# Fitting a minibinder to a charged, partly hydrophobic site on a DUF433 protein

The site on this bacterial DUF433 domain-containing protein posed a problem of mixed chemistry. The target's acidic Asp51, Asp58 and Asp59 shared a surface with basic Arg37, polar Ser42 and His46, and nonpolar Leu27, Pro39 and Phe60. Covering the nonpolar groups also meant displacing water from their charged and polar neighbors.

Target sequence: MALNLQADSASATQRLSQIVEKDPAKLGGEPVFRGTRVPVKSLFDHLGAGDSVDTFMDDFPGVTREQIQAVLEAAGQHLLEEVQNR

Starting binder: SSDEIEKELNKYLLKAEKRFMRLLKQYGNSPLFPSEEDRNAILNEMLIAHKKRVEAARLLVIEEAKKKAAAAQ

Backbone model:
Amino acid sequence: MALNLQADSASATQRLSQIVEKDPAKLGGEPVFRGTRVPVKSLFDHLGAGDSVDTFMDDFPGVTREQIQAVLEAAGQHLLEEVQNR
Amino acid sequence: SSDEIEKELNKYLLKAEKRFMRLLKQYGNSPLFPSEEDRNAILNEMLIAHKKRVEAARLLVIEEAKKKAAAAQ
């Protein structure tokens, strides 16, 4: 039985749980990048304001490019799934 | 010259200061950080980021000065 190793929405969502955490002791349970106190929401706020990923990483050195890419991939796949299922 | 180096450094330091003030405005009173511990953590990260930008600016200007001195041979 061959598993599809191509990136898909389920795989990206499962990776998201490894990259993001919710901890009541951190920001009252707001989703943060795992291992930090940096809200996932902040990534989207900064990108929406025109900041590059590199600038965001300069602002928040505890967040890695791998974490950012995983979040962006998962968000994009989730959006595409919703559009395709409607 | 020393004046050119100072002018170039001041350009980068102004950019770093503007970025720091923008972050402080965005996160200084944000409801996303309800506890003192959460606020101190994000402010510390912002201070670290600012110090890194200042040091990067200083190193960049020093490296440019070294290149100019070498080219004058």

The 73-residue binder approached the site with two helices and the loop between them. Every structure and outcome here was computed, and no binding was measured. Each candidate was made from, and compared with, the incumbent, the best design up to that point.

## 1. I5V

I5V probably impaired binding. The binder's Ile5, early in helix 1, had no lasting contact with the target, yet shortening it by a methyl group left the candidate without a reliable docking position. The contacts offered no explanation, and the starting design remained the incumbent.

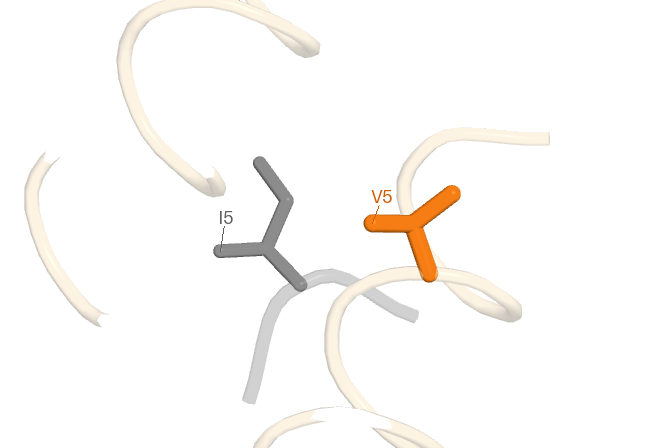
I5V overlaid on the incumbent's pose, with no target residue near enough to draw; close-ups show old side chains in gray, new ones in orange and target residues in blue. Each close-up shows one of several predicted models, with close polar atoms joined by dashes; a bond that most other predictions lack is treated as absent in the text.

## 2. Q26E

The predicted outcome of Q26E for engagement of the target was a loss. The binder's Gln26, in helix 1, had only grazed the target's Asp45 and His46. With a carboxylate replacing its amide, the binder's placement became uncertain. Such light contacts did little to explain this, and the substitution was set aside.

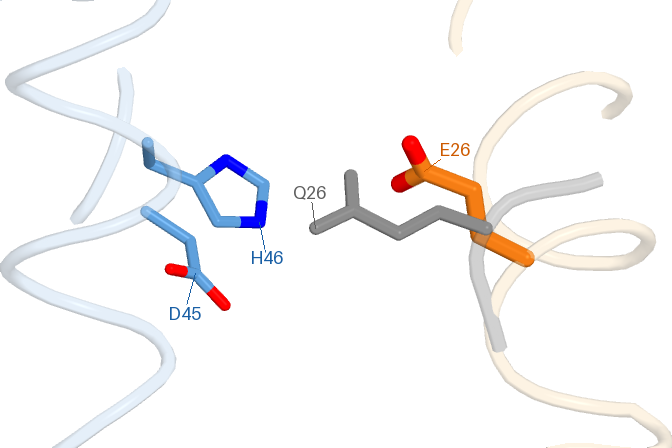
Q26E beside the target's Asp45 and His46.

## 3. D38L

The model indicated that D38L weakened the interface. The binder's Asp38, in helix 2, had rested against the target's Leu27, hydrogen-bonded to its backbone and formed a salt bridge with the target's Arg37. Leucine has a similar shape but can make neither polar interaction, which may explain why the candidate found no convincing pose. Asp38 stayed.

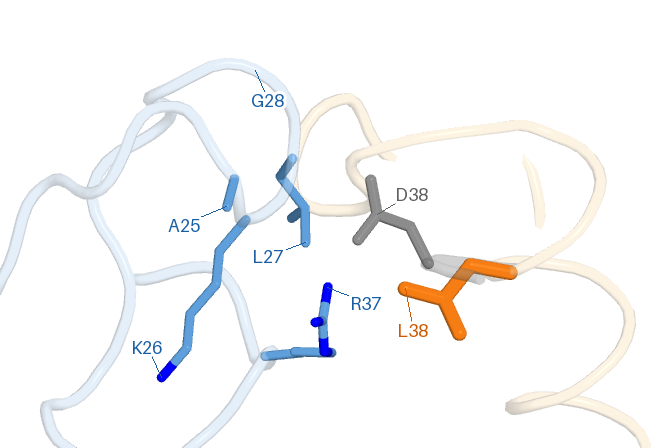
D38L overlaid on the incumbent's pose, near the target's Lys26, Leu27 and Arg37.

## 4. A49G

Adding A49G was expected to make binding much tighter. The binder's Ala49, in helix 2, had pressed against the target's Asp59, whereas glycine only brushed Asp58, Asp59 and Pro61. New packing appeared along the helix: the binder's Ala41, Ile42 and Glu45 met the target's Arg37, Val38 and Phe60, respectively.

Glycine usually costs helix stability, but removing the methyl group seemingly let this helix settle more fully onto the target. The candidate became the incumbent.

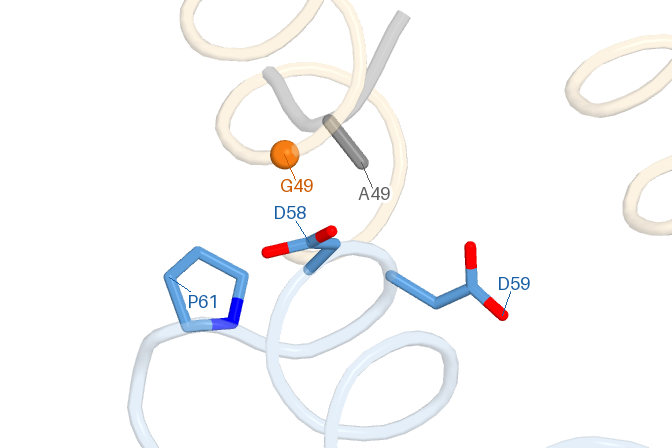
A49G beside the target's Asp58, Asp59 and Pro61.

## 5. R19E

The computed effect of R19E on binding was strongly unfavorable. From helix 1, the binder's Arg19 had formed salt bridges with the target's Asp51 and Asp59. Glutamate would bring a negative charge to those carboxylates, a plausible reason the complex could no longer be modelled with confidence. Arg19 was retained.

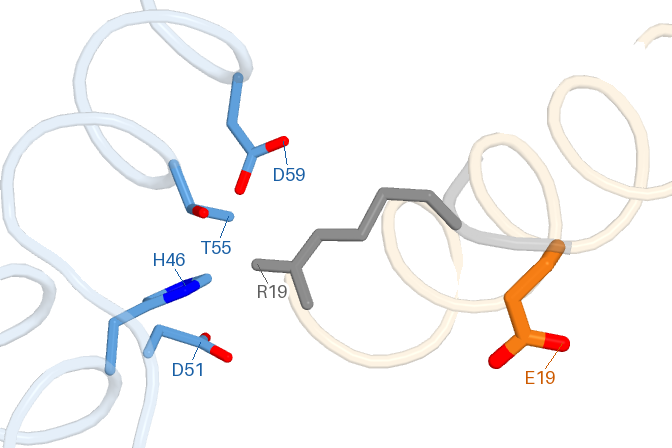
R19E overlaid on the incumbent's pose, near the target's His46, Asp51 and Asp59.

## 6. R53V

R53V probably impaired binding severely. The binder's Arg53, in helix 2, had lain against the target's Asp58 and paired with Asp59. Short, uncharged valine presumably could not replace these interactions, and no dependable pose emerged. The incumbent stood.

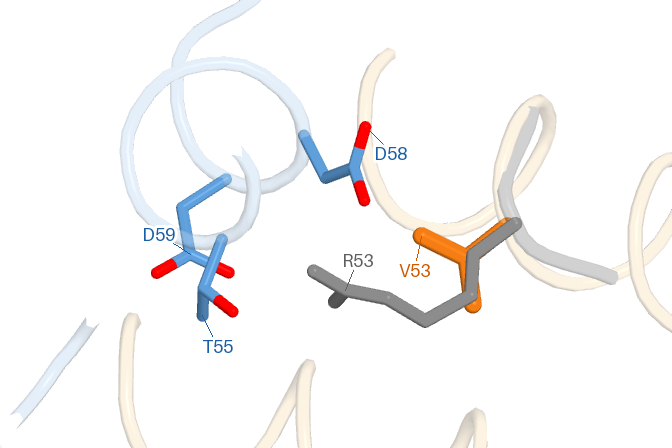
R53V overlaid on the incumbent's pose, near the target's Thr55, Asp58 and Asp59.

## 7. L32A and R53K

The modelled outcome of L32A with R53K was a large loss. In the binder's loop, Leu32 had touched the target's Lys41, while alanine held no persistent contact. The binder's Lys53 kept arginine's packing against the target's Asp58 and its salt bridge to Asp59.

Elsewhere, the binder's Pro34 and Ile42 lost their packing with the target's Leu27 and Val38, respectively. Preserving the charge was therefore not enough in this pair, although neither substitution could be blamed individually. Both were discarded.

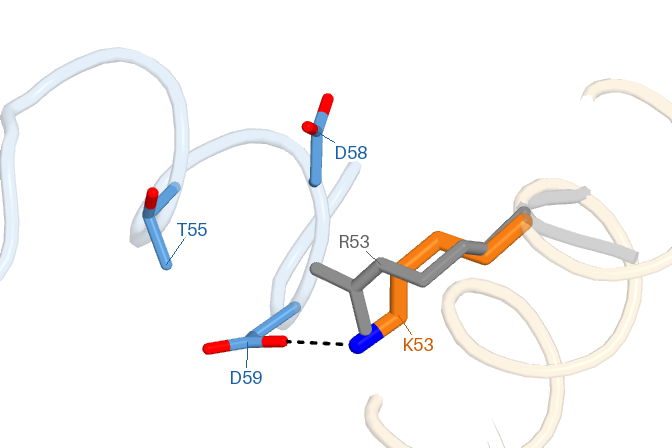
R53K beside the target's Thr55, Asp58 and Asp59.

## 8. Y27F

According to the model, Y27F greatly weakened the interface. The binder's Tyr27, in helix 1, had hydrogen-bonded to the target's Ser42 and His46 while its ring lay against His46 and Phe60. Phenylalanine lacks only the hydroxyl, yet the docking became unreliable, suggesting that those hydrogen bonds helped position the binder. Tyr27 stayed.

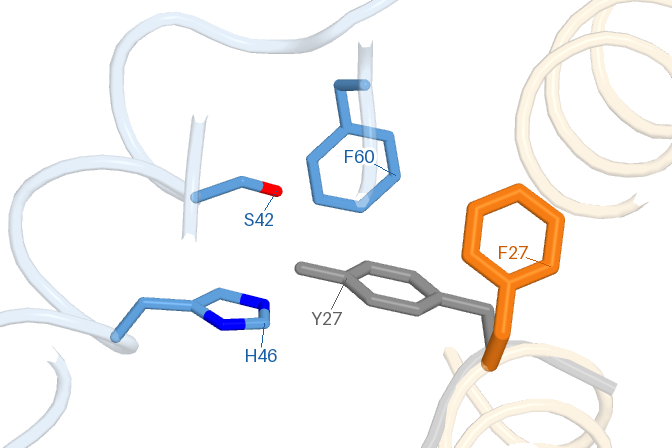
Y27F overlaid on the incumbent's pose, near the target's Ser42, His46 and Phe60.

## 9. E45R

Introducing E45R was predicted to make binding much weaker. The binder's Glu45, in helix 2, had run across the target's Phe60 and Pro61 and hydrogen-bonded to the backbone of Gly62. A carboxylate can accept a hydrogen bond from a backbone NH, a role that the longer, positive arginine is unsuited to fill. That mismatch may explain the uncertain pose, and the candidate was dropped.

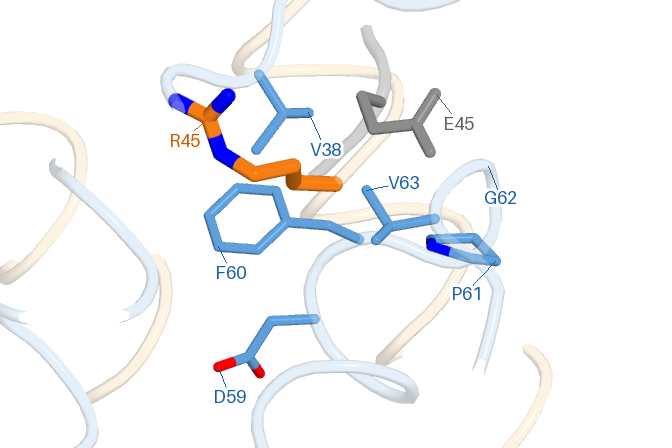
E45R overlaid on the incumbent's pose, near the target's Phe60, Pro61 and Gly62.

## 10. E37W

The predicted effect of E37W on binding was markedly unfavorable. The binder's Glu37, in helix 2, had leaned on the target's Arg37 and formed a salt bridge with it. Tryptophan can stack against arginine, but no credible arrangement appeared here. Added bulk or lost charge could have been responsible, and Glu37 was kept.

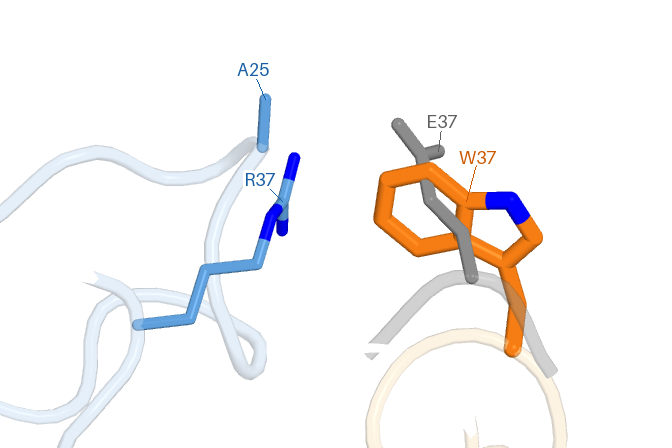
E37W beside the target's Ala25 and Arg37.

## 11. L23K

L23K probably did serious harm to binding. The binder's Leu23, in helix 1, had packed against the target's Asp59. Lysine might seem a natural partner for that aspartate, but the model could not settle on a complex. The position may have needed nonpolar bulk more than another charge near the binder's Arg19. The incumbent was unchanged.

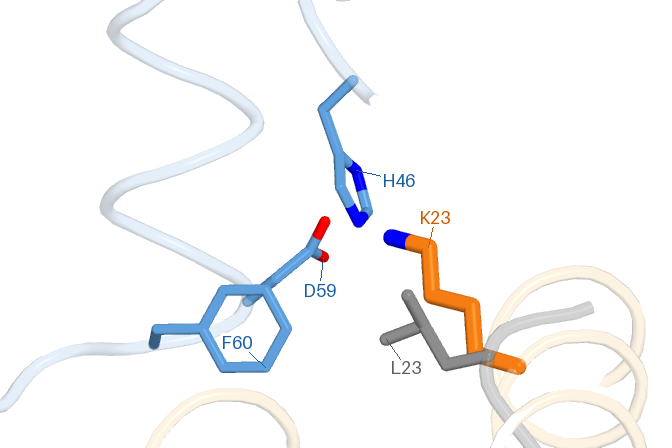
L23K overlaid on the incumbent's pose, near the target's His46, Asp59 and Phe60.

## 12. F33S

The computed outcome of F33S for target engagement was a substantial loss. From the binder's loop, Phe33 had covered the target's Leu27 and Pro39. Small, polar serine would leave much of this hydrophobic patch exposed, which likely contributed to the poorly defined pose. Phe33 remained.

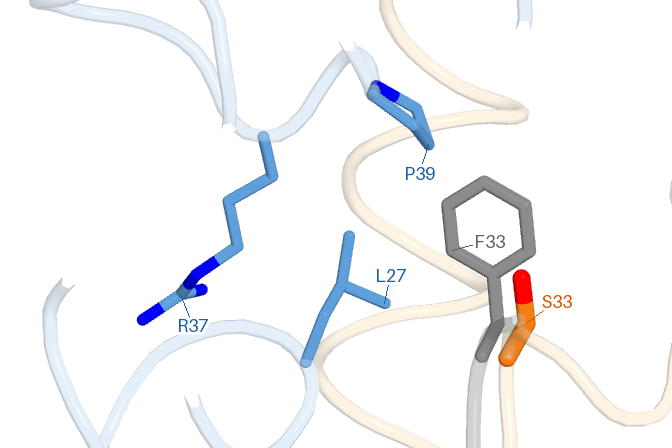
F33S beside the target's Leu27, Arg37 and Pro39.

## 13. R19S

The model suggested that R19S sharply weakened the interface. Serine had neither the reach nor the charge with which the binder's Arg19 engaged the target's Asp51 and Asp59, and the binder could not be placed reliably. Because serine is neutral, repulsion alone seemed insufficient to explain the losses at this position. Arg19 again stayed.

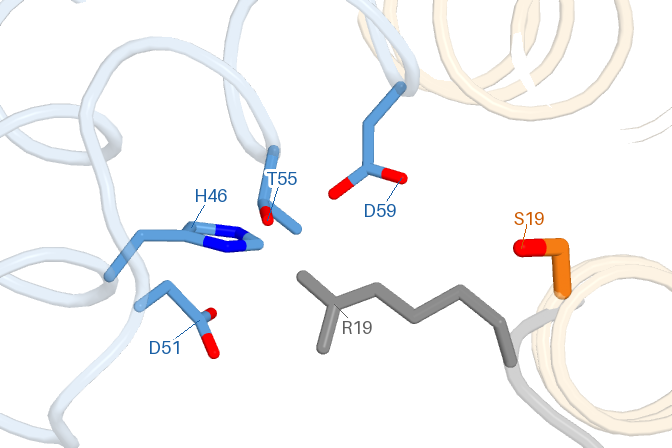
R19S overlaid on the incumbent's pose, near the target's His46, Asp51 and Asp59.

## 14. P34S

Adding P34S was expected to make binding tighter. The binder's loop residue Pro34 had rested on the target's Leu27, whereas serine made no sustained contact. The binder's Leu32 also left the target's Lys41, but the binder's Asp38 gained packing against the target's Arg37.

Removing proline's backbone constraint may have let the loop and the adjoining helix adjust, although the contacts alone did not establish this. The candidate became the incumbent, carrying A49G and P34S.

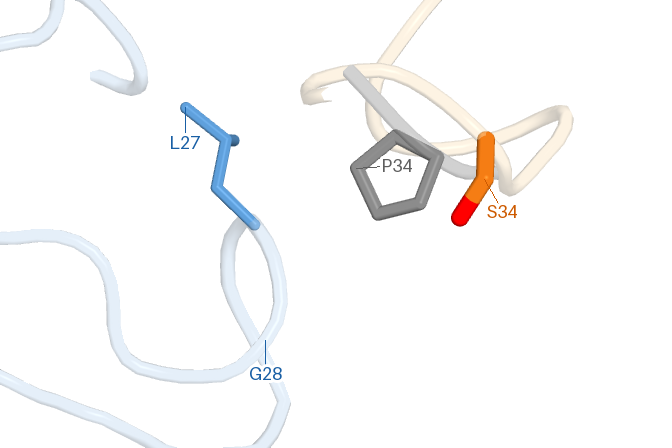
P34S beside the target's Leu27 and Gly28.

## 15. R19K

The modelled effect of R19K on binding was strongly unfavorable. In this incumbent, the binder's Arg19 hydrogen-bonded to the target's His46 as well as bridging Asp51 and Asp59. Lysine kept the salt bridges but lost the hydrogen bond. Alongside the glutamate and serine results, this suggested a need for arginine's broad guanidinium group, which donates hydrogen bonds in several directions. Lysine was not adopted.

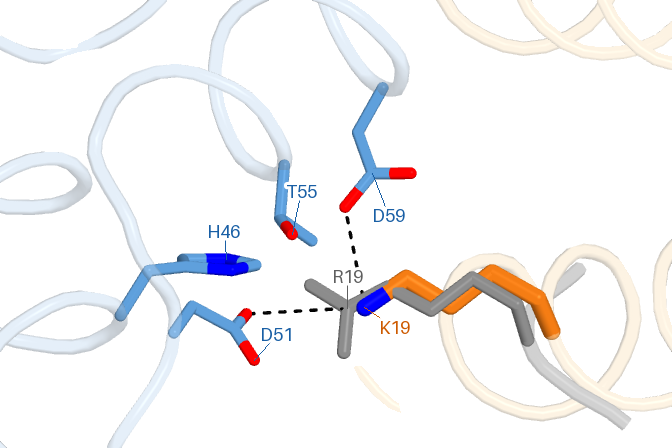
R19K beside the target's His46, Asp51 and Asp59.

## 16. E37Y and E45V

E37Y with E45V probably impaired binding considerably. The binder's Glu37 now only skimmed the target's Arg37, and tyrosine packed against it. The binder's Val45 still touched the target's Phe60 but lacked glutamate's contact with Pro61 and hydrogen bond to Gly62.

The binder's Asp38 and Ala41 also lost their packing on the target's Arg37. These losses may have outweighed the new aromatic contact, but the substitutions could not be judged separately. Neither was kept.

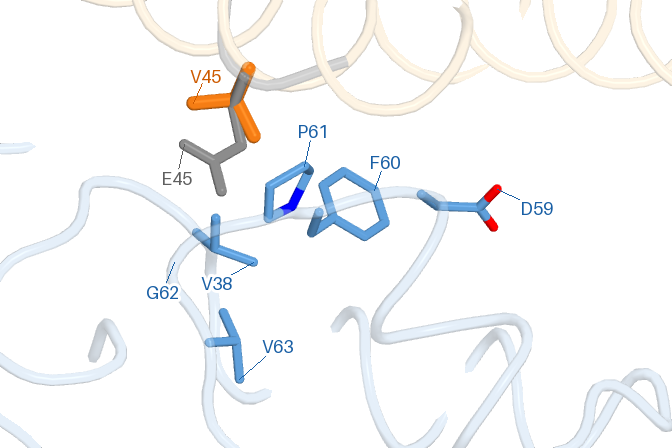
E45V beside the target's Phe60, Pro61 and Gly62.

## 17. D38E

The predicted outcome of D38E was a large loss of engagement. The binder's Asp38 had nestled against the target's Leu27 and Arg37, hydrogen-bonding to the backbone of the former and pairing with the charge of the latter. Glutamate kept the charge but added a methylene, and no trustworthy pose resulted. Taken with D38L, this implied that both the carboxylate and its reach mattered. Asp38 stayed.

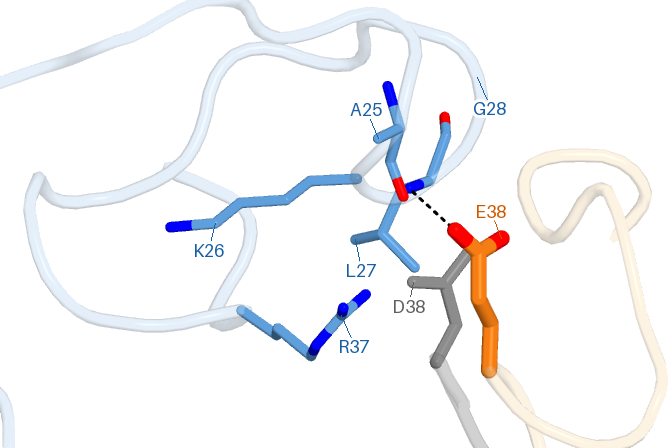
D38E overlaid on the incumbent's pose, near the target's Lys26, Leu27 and Arg37.

## 18. L32E and E45S

The model indicated that L32E with E45S greatly weakened the interface. The binder's Leu32 had been lying against the target's Leu27, Glu30 and Pro39, a nonpolar and acidic setting ill suited to glutamate. Serine was probably too short to reproduce the binder's Glu45 contacts with the target's Phe60, Pro61 and Gly62. Either change could have caused the uncertain docking, and both were dropped.

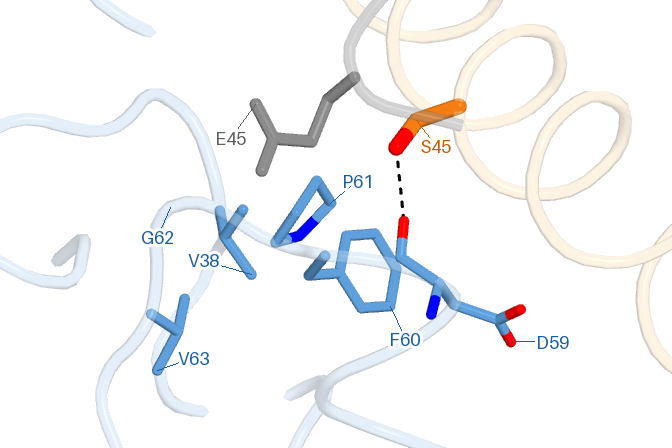
E45S overlaid on the incumbent's pose, near the target's Phe60, Pro61 and Gly62.

## 19. Q26E and A57I

Adding Q26E and A57I together was predicted to make binding tighter. The binder's Gln26 had grazed the target's Asp45 and His46, while glutamate grazed only His46. At binder position 57, in helix 2, neither alanine nor isoleucine kept any contact with the target.

The contacts did not explain the gain. Q26E alone had been unfavorable in the starting design, but the background had since changed, so neither substitution could take the credit. Both were carried forward.

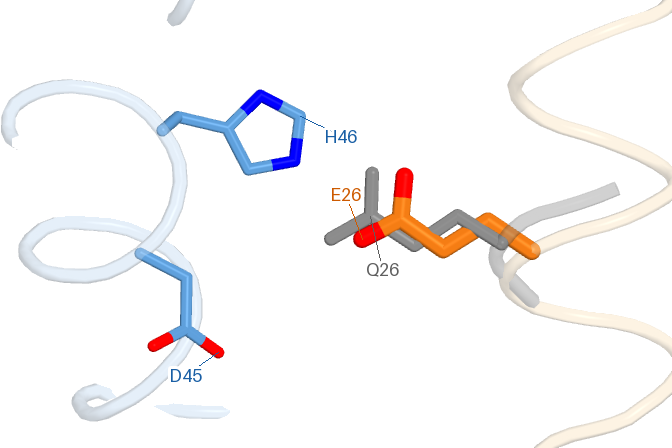
Q26E beside the target's Asp45 and His46.

## The resulting design

The best design combined Q26E, P34S, A49G and A57I. Its interface was modelled with confidence, and its predicted binding was far better than that of the starting design.

Final binder: SSDEIEKELNKYLLKAEKRFMRLLKEYGNSPLFSSEEDRNAILNEMLIGHKKRVEAIRLLVIEEAKKKAAAAQ

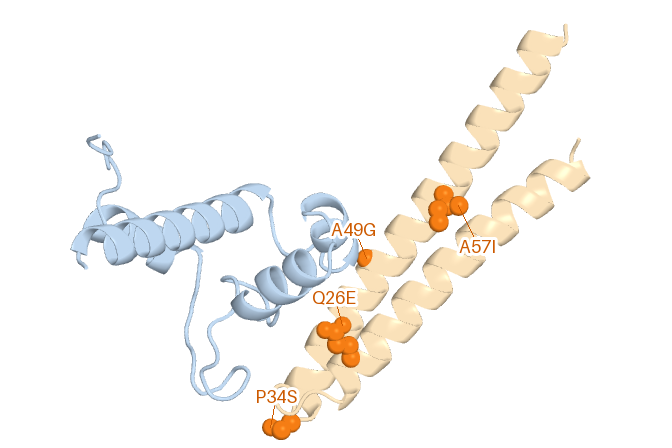
The whole final complex, with the target in pale blue, the binder in pale orange and side chains that differ from the start as orange spheres.

## What this target wants from a binder

The predictions favored arginine at binder position 19, facing the target's Asp51 and Asp59, and a long positive side chain at 53, also reaching Asp59. Around the target's Arg37, they favored glutamate at binder position 37 and specifically aspartate at 38. Hydrogen bonds came from the binder's Tyr27 to the target's Ser42 and His46, and from the binder's Glu45 to the target's Gly62 backbone.

For nonpolar coverage, the predictions favored the binder's Leu23 against the target's Asp59 and its Phe33 over the target's Leu27 and Pro39. The binder's Ile42, Met46 and Ile48 packed along the target's Val38, Phe60 and Pro61, though they were never varied. Leu32 of the binder was changed only in pairs, so its value remained unresolved.

The largest predicted gain came from making room with glycine at binder position 49, and serine was preferred to proline at 34. The predictions argued against reversing charge at 19 or 45, introducing charge at 23, shrinking 33 or 53, and placing tryptophan at 37. Above all, they disfavored treating similar side chains as interchangeable: lysine for Arg19, phenylalanine for Tyr27 and glutamate for Asp38 each brought a large computed loss.